# Lecture Notes: A Minibinder Against a DUF6265 Family Protein, Edit by Edit

The target is a DUF6265 family protein from Gammaproteobacteria.

Target sequence: MYLLRYAIFLTIIFAPLTQASMDCRSLDALDWILGSWVSESSQRTYKEHWSKVSDDTYEGYSEVTLSSGKNSGYESLRLVNMAGNIFYLAKVSENTLPIAFKLVSCSKGRLHFENIDHDFPQSIQYSYNSAGNLSVLVAGSGNKGFKLNFDRSTLIK

Starting binder sequence: DEEAKKAAEDFLEFILKYQSKFPNVEFFLEYGGKLYPFSFNDDDVDPDNPENLERLLEEIESALRQ

The two are predicted to dock like this:
């Protein structure tokens, strides 16, 4: 019994991971995130928006509006390319400085950002499908998190 | 098991922190090598109602013990 446990942990790095990787060094690979995304319930609306500022910078924000029309949350966002490393920067009004998450993997319609030194979150994963649905998985230490689901909004600012 | 109760208490605290910030939040917890999803409508969690919180804690704890 015990010998079988230890014999199973032989790790071999598979070559397909390197061959299946998209070029995650350019914001062009992330251009599907641009535009407006909305999630709604009877009590609140959560919006996330992204726009291109340059080849090396996307700017974004998120906001929560209550059914009363009151704004109950705002977060300033950026995607920045720094010499071929893409960072997701998040700034809430309560914090003095943005929190940075590094893009550690991407594929068509999928982005994975990490900051393992942060308490929560440590991981932010975007998943987009051709039907126009976006999910954002937010996770951290203690193996807990949450998922948010969005639809693409066609509304003009 | 006190371990499951502690985990359920920590997870309820986490739910209370985030459930009111977003619409229709789909929570999850990994416990004992298994992933436990918990989805709530906006009205399912009332942080000002001790009886509601006790029921939620019992539901989470019961799920983790399975």

Every structure and outcome below is computed by a structure prediction model; none has been tested in the laboratory.

## Step 1: F28Q, L29Y, E30F

The starting binder is the first working design. These edits sit on its first strand. Phe28 packs on target Leu137, Lys144, Gly145 and Phe146 and pairs by backbone with Gly145. Leu29 makes only light contact, and Glu30 pairs with Asn143.

Predicted binding is essentially unchanged, so the working design stays. Gln28 keeps only the backbone pairing, while Tyr29 gains a hydrogen bond to Asn143 and Phe30 still pairs there. The new contacts may offset the lost aromatic packing.

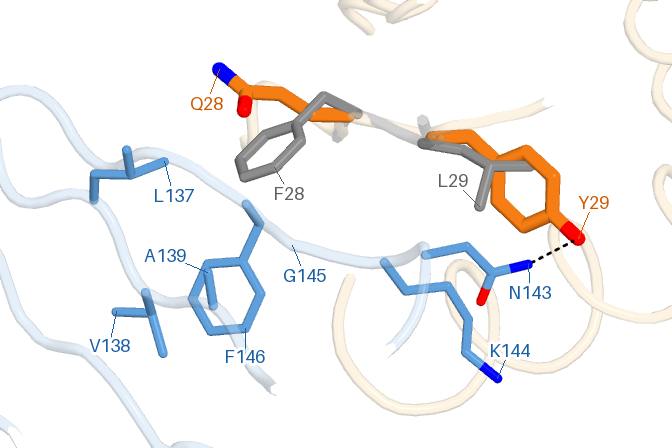
Close-up of F28Q and L29Y near target Leu137, Lys144 and Phe146, with the old side chains gray, the new ones orange and the target's residues blue. Throughout, dashed lines are the polar contacts of just the one model drawn; the text counts only contacts that most of the models share.

## Step 2: F14Y, E26A, F28H

Helix residue Phe14 packs on target Phe120, Lys144, Gly145 and Phe146. Strand residue Glu26 pairs with Lys147 by backbone, forms a salt bridge with it and hydrogen-bonds to Asn149. Phe28 is as before.

Predicted binding is much weaker, and the edits are dropped. The model finds no definite placement for this binder, so there are no new contacts to read. One likely factor is that Ala26 cannot offer a negative charge to Lys147.

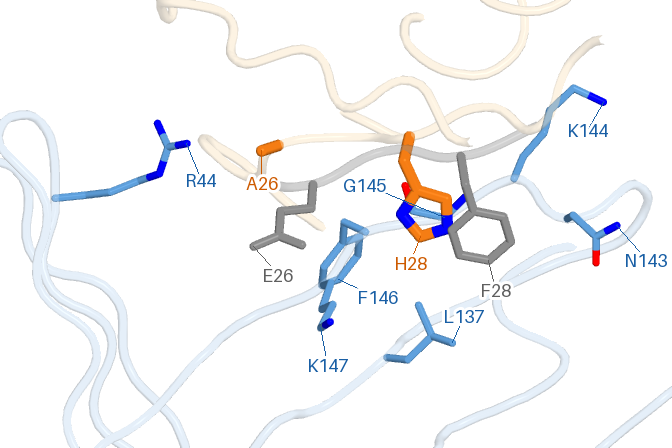
Close-up of F28H and E26A, with target Lys144, Phe146 and Lys147 among the residues drawn.

## Step 3: S20E, P23H, F28H

Ser20, near the end of the helix, makes a backbone hydrogen bond to target Arg44. Pro23, in the following loop, packs on Ser39, Glu40, Ser41, Arg44 and Tyr46. Phe28 changes to histidine again.

Predicted binding falls far below that of the working design, which is kept. The pose is again unsettled. His23 is more polar than proline and may suit that packed site less well, but the three edits cannot be separated.

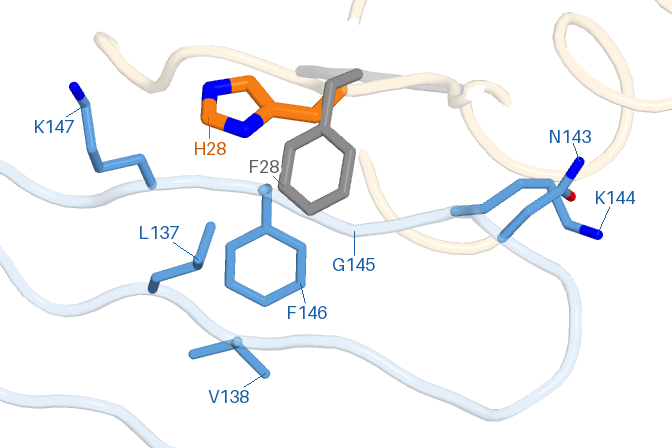
Close-up of F28H, with target Leu137, Lys144 and Phe146 among the residues drawn.

## Step 4: F14M, Y18E, F28R

Tyr18, one helical turn after Phe14, packs on target Phe120 and Phe146. Here it changes along with Phe14 and Phe28.

The working design remains in place, because predicted binding is much weaker. No reliable contacts emerge. Arg28 would bring a positive charge close to the target's Lys144, a probable source of repulsion.

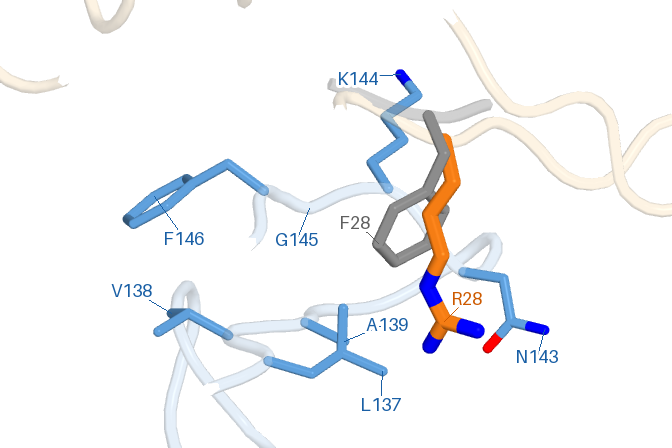
Close-up of F28R, with target Leu137, Lys144 and Phe146 among the residues drawn.

## Step 5: F14L, Y18S, F22L

Phe22, in the loop after the helix, packs on target Tyr46, Phe146 and Leu148. This step shortens it and Phe14 to leucine and replaces Tyr18 with serine.

Once more predicted binding is much weaker, and nothing carries forward. The model cannot place the binder with confidence. Ser18 is small and has no ring to cover Phe120 and Phe146, which probably contributes.

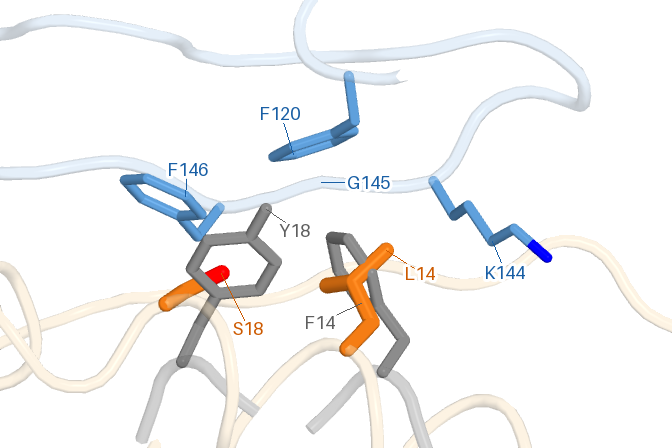
Close-up of F14L and Y18S beside target Phe120, Lys144, Gly145 and Phe146.

## Step 6: F22Y, G32K, P37W

Phe22 becomes tyrosine. Gly32, in the turn between the strands, and Pro37, on the second strand, have no steady contact with the target.

Predicted binding is stronger, and all three edits enter the working design. Tyr22 keeps every contact of Phe22, Lys32 still touches nothing steadily, and Trp37 lightly reaches Leu137 and Lys147. Phe28 also gains packing on Ala139, while Glu26 loses its salt bridge with Lys147. The larger Trp37 may help, but no single edit can be credited.

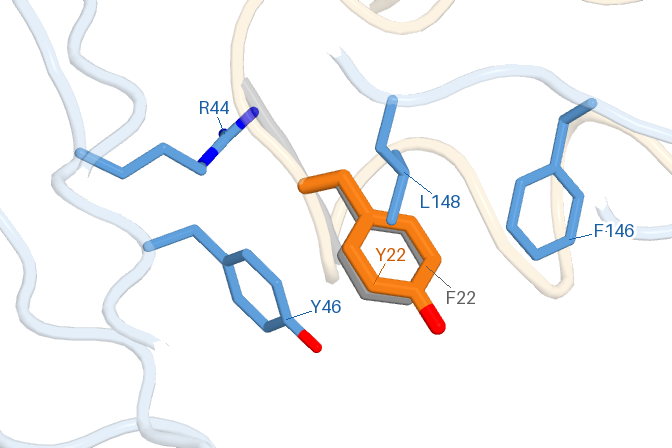
Close-up of F22Y beside target Arg44, Tyr46, Phe146 and Leu148.

## Step 7: F11E, F14L, S20Y

Phe11, on the helix, packs on target Lys144. Phe14 keeps its earlier contacts, and Ser20 now only grazes Arg44.

Predicted binding is much weaker, so the edits are not kept. There is no trustworthy pose to examine. Glu11 could attract Lys144 by charge, so charge alone does not explain the drop; the loss of an aromatic surface at position 11 may matter more.

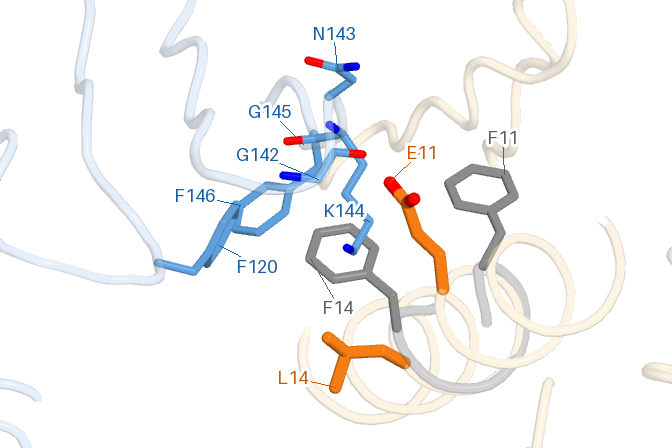
Close-up of F14L and F11E, the variant laid onto the earlier design's pose, with target Phe120, Lys144 and Phe146 among the residues drawn.

## Step 8: F28W, N41D, R65K

Phe28 now packs on target Leu137, Ala139, Lys144, Gly145 and Phe146. Asn41, in a loop, and Arg65, on the second helix, have no steady target contact.

Predicted binding barely differs, and the working design stands. Trp28 keeps all of Phe28's contacts and adds Asn143, while the other two positions remain out of contact. A larger aromatic ring seems to fit here without a clear benefit.

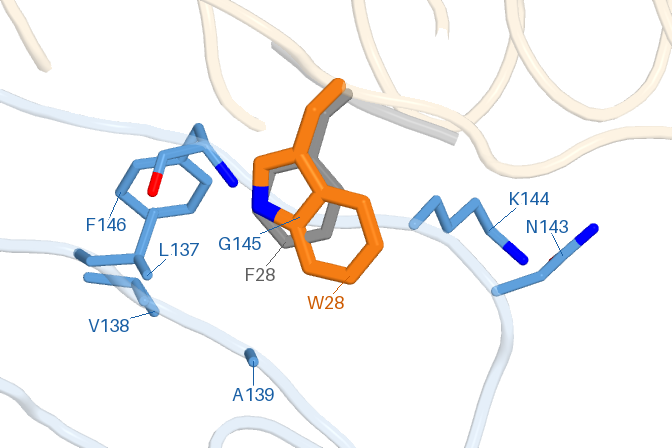
Close-up of F28W, with target Leu137, Ala139, Lys144 and Phe146 among the residues drawn.

## Step 9: F14L, S20Q, D42P

Asp42, in a loop, hydrogen-bonds to target Ser41 and to the backbone of Gln43, and forms a salt bridge with Arg44. It changes together with Phe14 and Ser20.

This too leaves predicted binding about level, and the working design is retained. Leu14 loses Phe146 but still packs on Phe120, Lys144 and Gly145. Gln20 makes a backbone hydrogen bond to Arg44, and Glu26 regains its salt bridge with Lys147. Pro42, which has no charge, only brushes Gln43; the gains elsewhere may compensate.

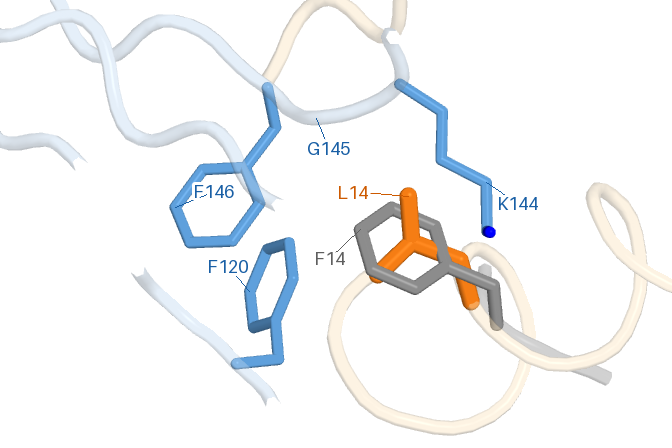
Close-up of F14L beside target Phe120, Lys144, Gly145 and Phe146.

## Step 10: E26N, F27L, W37H

In the working design, Glu26 pairs with target Lys147 by backbone and hydrogen-bonds to Asn149. Phe27 packs on Phe146, and Trp37 lightly touches Leu137 and Lys147.

Predicted binding is much weaker, and the edits are discarded. Asn26 keeps the backbone pairing but not the bond to Asn149, Leu27 still packs on Phe146, and His37 loses its contacts. Asn26 also lacks glutamate's negative charge beside Lys147, a plausible part of the loss.

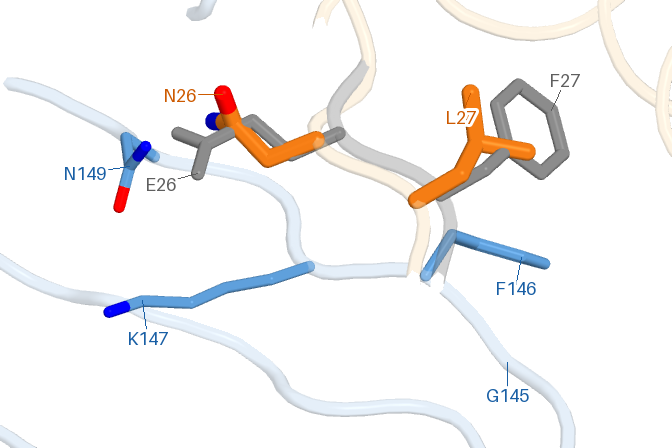
Close-up of E26N and F27L beside target Gly145, Phe146, Lys147 and Asn149.

## Step 11: F14D, E26Y, D42N

All three positions touch the target in the working design: Phe14 around Phe120 and Phe146, Glu26 at Lys147 and Asn149, and Asp42 at Ser41, Gln43 and Arg44.

The working design is unchanged after this step, as predicted binding is much weaker. The binder has no dependable position in the model. Asp14 would set a charge against the aromatic Phe120 and Phe146, probably a poor match.

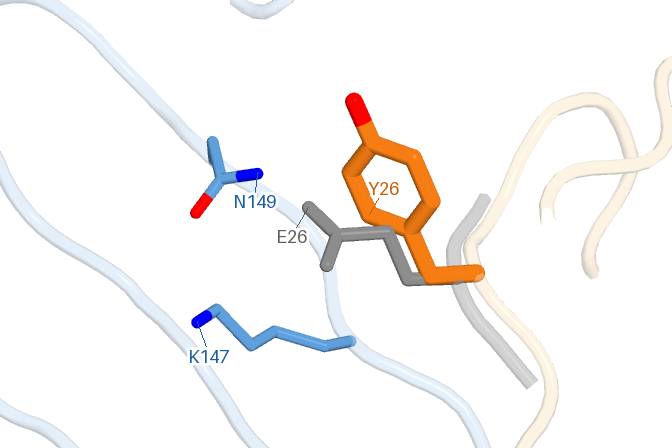
Close-up of E26Y beside target Lys147 and Asn149.

## Step 12: Y18F, K21L, Y22R

Tyr18 packs on target Phe120 and Phe146, Lys21 lightly touches Tyr46 and Val64, and Tyr22 packs on Tyr46, Phe146 and Leu148.

Predicted binding is much weaker, and none of the edits is adopted. Phe18 retains both of Tyr18's contacts. Arg22 loses Phe146, as does the unedited Phe14, and Pro23 loses Glu40 and Ser41. A charged, non-aromatic Arg22 is a likely contributor.

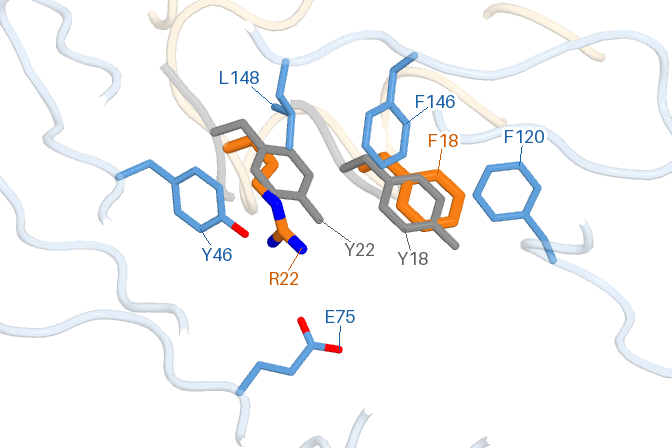
Close-up of Y22R and Y18F, with target Tyr46, Phe120, Phe146 and Leu148 among the residues drawn.

## Step 13: F27I, F28H, E30D

These neighbors lie along the first strand: Phe27 packs on target Phe146, Phe28 covers the patch from Leu137 to Phe146, and Glu30 pairs by backbone with Asn143.

Predicted binding drops a great deal, leaving the working design as it was. Ile27 still reaches Phe146. His28 keeps Lys144 and Gly145 but loses Leu137, Ala139 and Phe146, and Asp30 loses the backbone pairing. The smaller, more polar His28 probably covers the nonpolar patch less well.

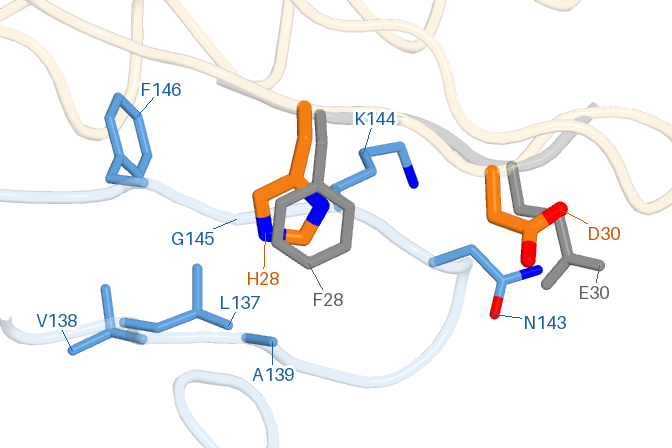
Close-up of F28H and E30D, with target Leu137, Ala139, Asn143 and Phe146 among the residues drawn.

## Step 14: F14M, P23N, F28P

Phe14 and Phe28 pack around target Lys144, Gly145 and Phe146, while Pro23 packs on the stretch from Ser39 to Tyr46.

Predicted binding is again much weaker, and the working design persists. The model gives no firm pose. Pro28 lacks an aromatic ring, and proline is generally a poor strand residue, so it may disturb the pairing with Gly145.

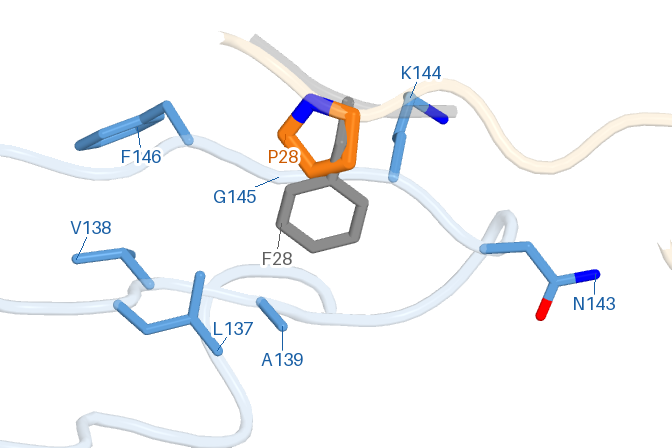
Close-up of F28P, the variant laid onto the earlier design's pose, with target Leu137, Lys144 and Phe146 among the residues drawn.

## Step 15: K21R, Y22F, L29I

Tyr22 returns to the starting phenylalanine. Lys21 and Leu29 each touch the target only lightly.

Predicted binding is about the same, so the working design is not replaced. Phe22 makes the same contacts as Tyr22, Arg21 brushes target Arg44 and Val64, and Ile29 packs on Lys144. An aromatic ring appears to be what matters at position 22, with or without the hydroxyl.

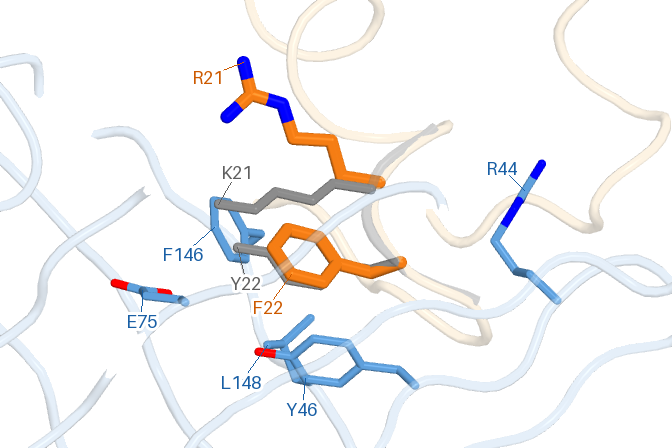
Close-up of Y22F and K21R, with target Arg44, Tyr46, Phe146 and Leu148 among the residues drawn.

## Step 16: S20Q, F28W, L29I

Ser20 grazes target Arg44, Phe28 fills its usual patch, and Leu29 lightly touches Gly142, Asn143 and Lys144.

There is no real change in predicted binding, and the working design holds. Trp28 gains Asn143 but loses Leu137, Ile29 packs on Lys144, and Gln20 still only grazes Arg44. Trp28 remains a large aromatic residue, which may be why it is tolerated.

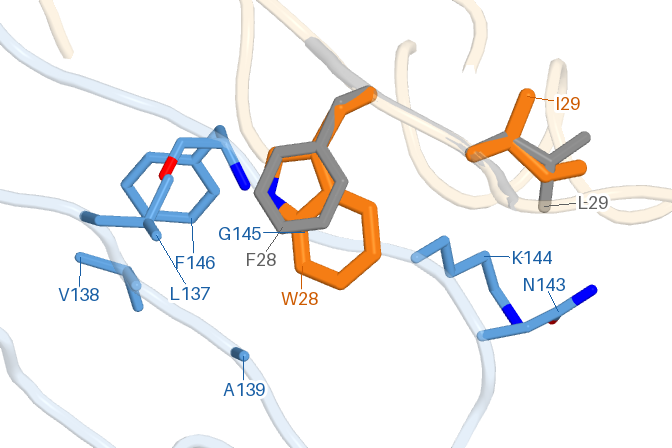
Close-up of F28W and L29I, the old binder laid onto the new pose, with target Leu137, Asn143, Lys144 and Phe146 among the residues drawn.

## Step 17: D10S, F14L, S20Q

Asp10, early in the first helix, has no steady target contact. Phe14 packs on target Phe120, Lys144, Gly145 and Phe146, and Ser20 grazes Arg44.

Predicted binding is stronger, and all three edits join the working design. Ser10 hydrogen-bonds to Lys144, Leu14 keeps all its contacts but Phe146, and Gln20 makes a backbone hydrogen bond to Arg44. Glu26 regains its salt bridge with Lys147, though it loses Asn149. The small, polar Ser10 may help, but the edits arrive together.

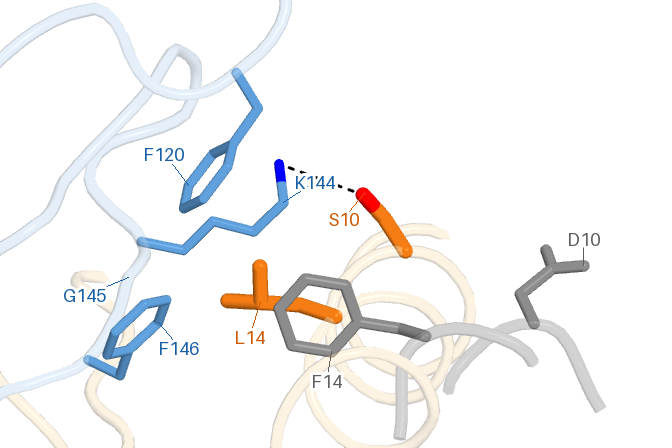
Close-up of F14L and D10S beside target Phe120, Lys144, Gly145 and Phe146.

## The Final Design

The last working design is the best overall by prediction. It carries F22Y, G32K and P37W from Step 6, and D10S, F14L and S20Q from Step 17.

Final binder sequence: DEEAKKAAESFLELILKYQQKYPNVEFFLEYKGKLYWFSFNDDDVDPDNPENLERLLEEIESALRQ

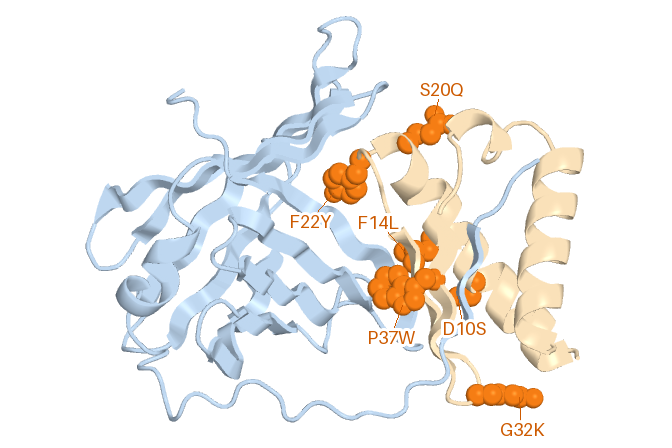
The whole final complex, with the target pale blue, the binder pale orange and the side chains that differ from the start shown as orange spheres.

## What This Target Wants from a Binder

The predictions favor a nonpolar, largely aromatic surface against target Phe120, Phe146 and Leu148. Position 22 suits tyrosine or phenylalanine; leucine and arginine appear there only in much weaker combinations. Tyr18 is best kept, since glutamate and serine fare badly in company. Position 14 accepts leucine in some combinations, but aspartate looks risky.

At position 28, phenylalanine or tryptophan is the safer choice. Histidine, arginine and proline occur only in much weaker combinations, although glutamine holds level in one set of edits, so an aromatic ring is not strictly required.

Glu26 suits Lys147 by charge, and each set of edits that replaces it is predicted to bind much more weakly. Pro23 also looks worth keeping. Near Lys144, serine at position 10 is promising but not isolated. Asp42 forms a salt bridge with Arg44, yet proline there costs little in one combination.

Above all, the predictions advise against placing charge in the aromatic patch or disturbing the first strand's pairing with the target. Most edits were made in groups, so these remain leads to test one at a time.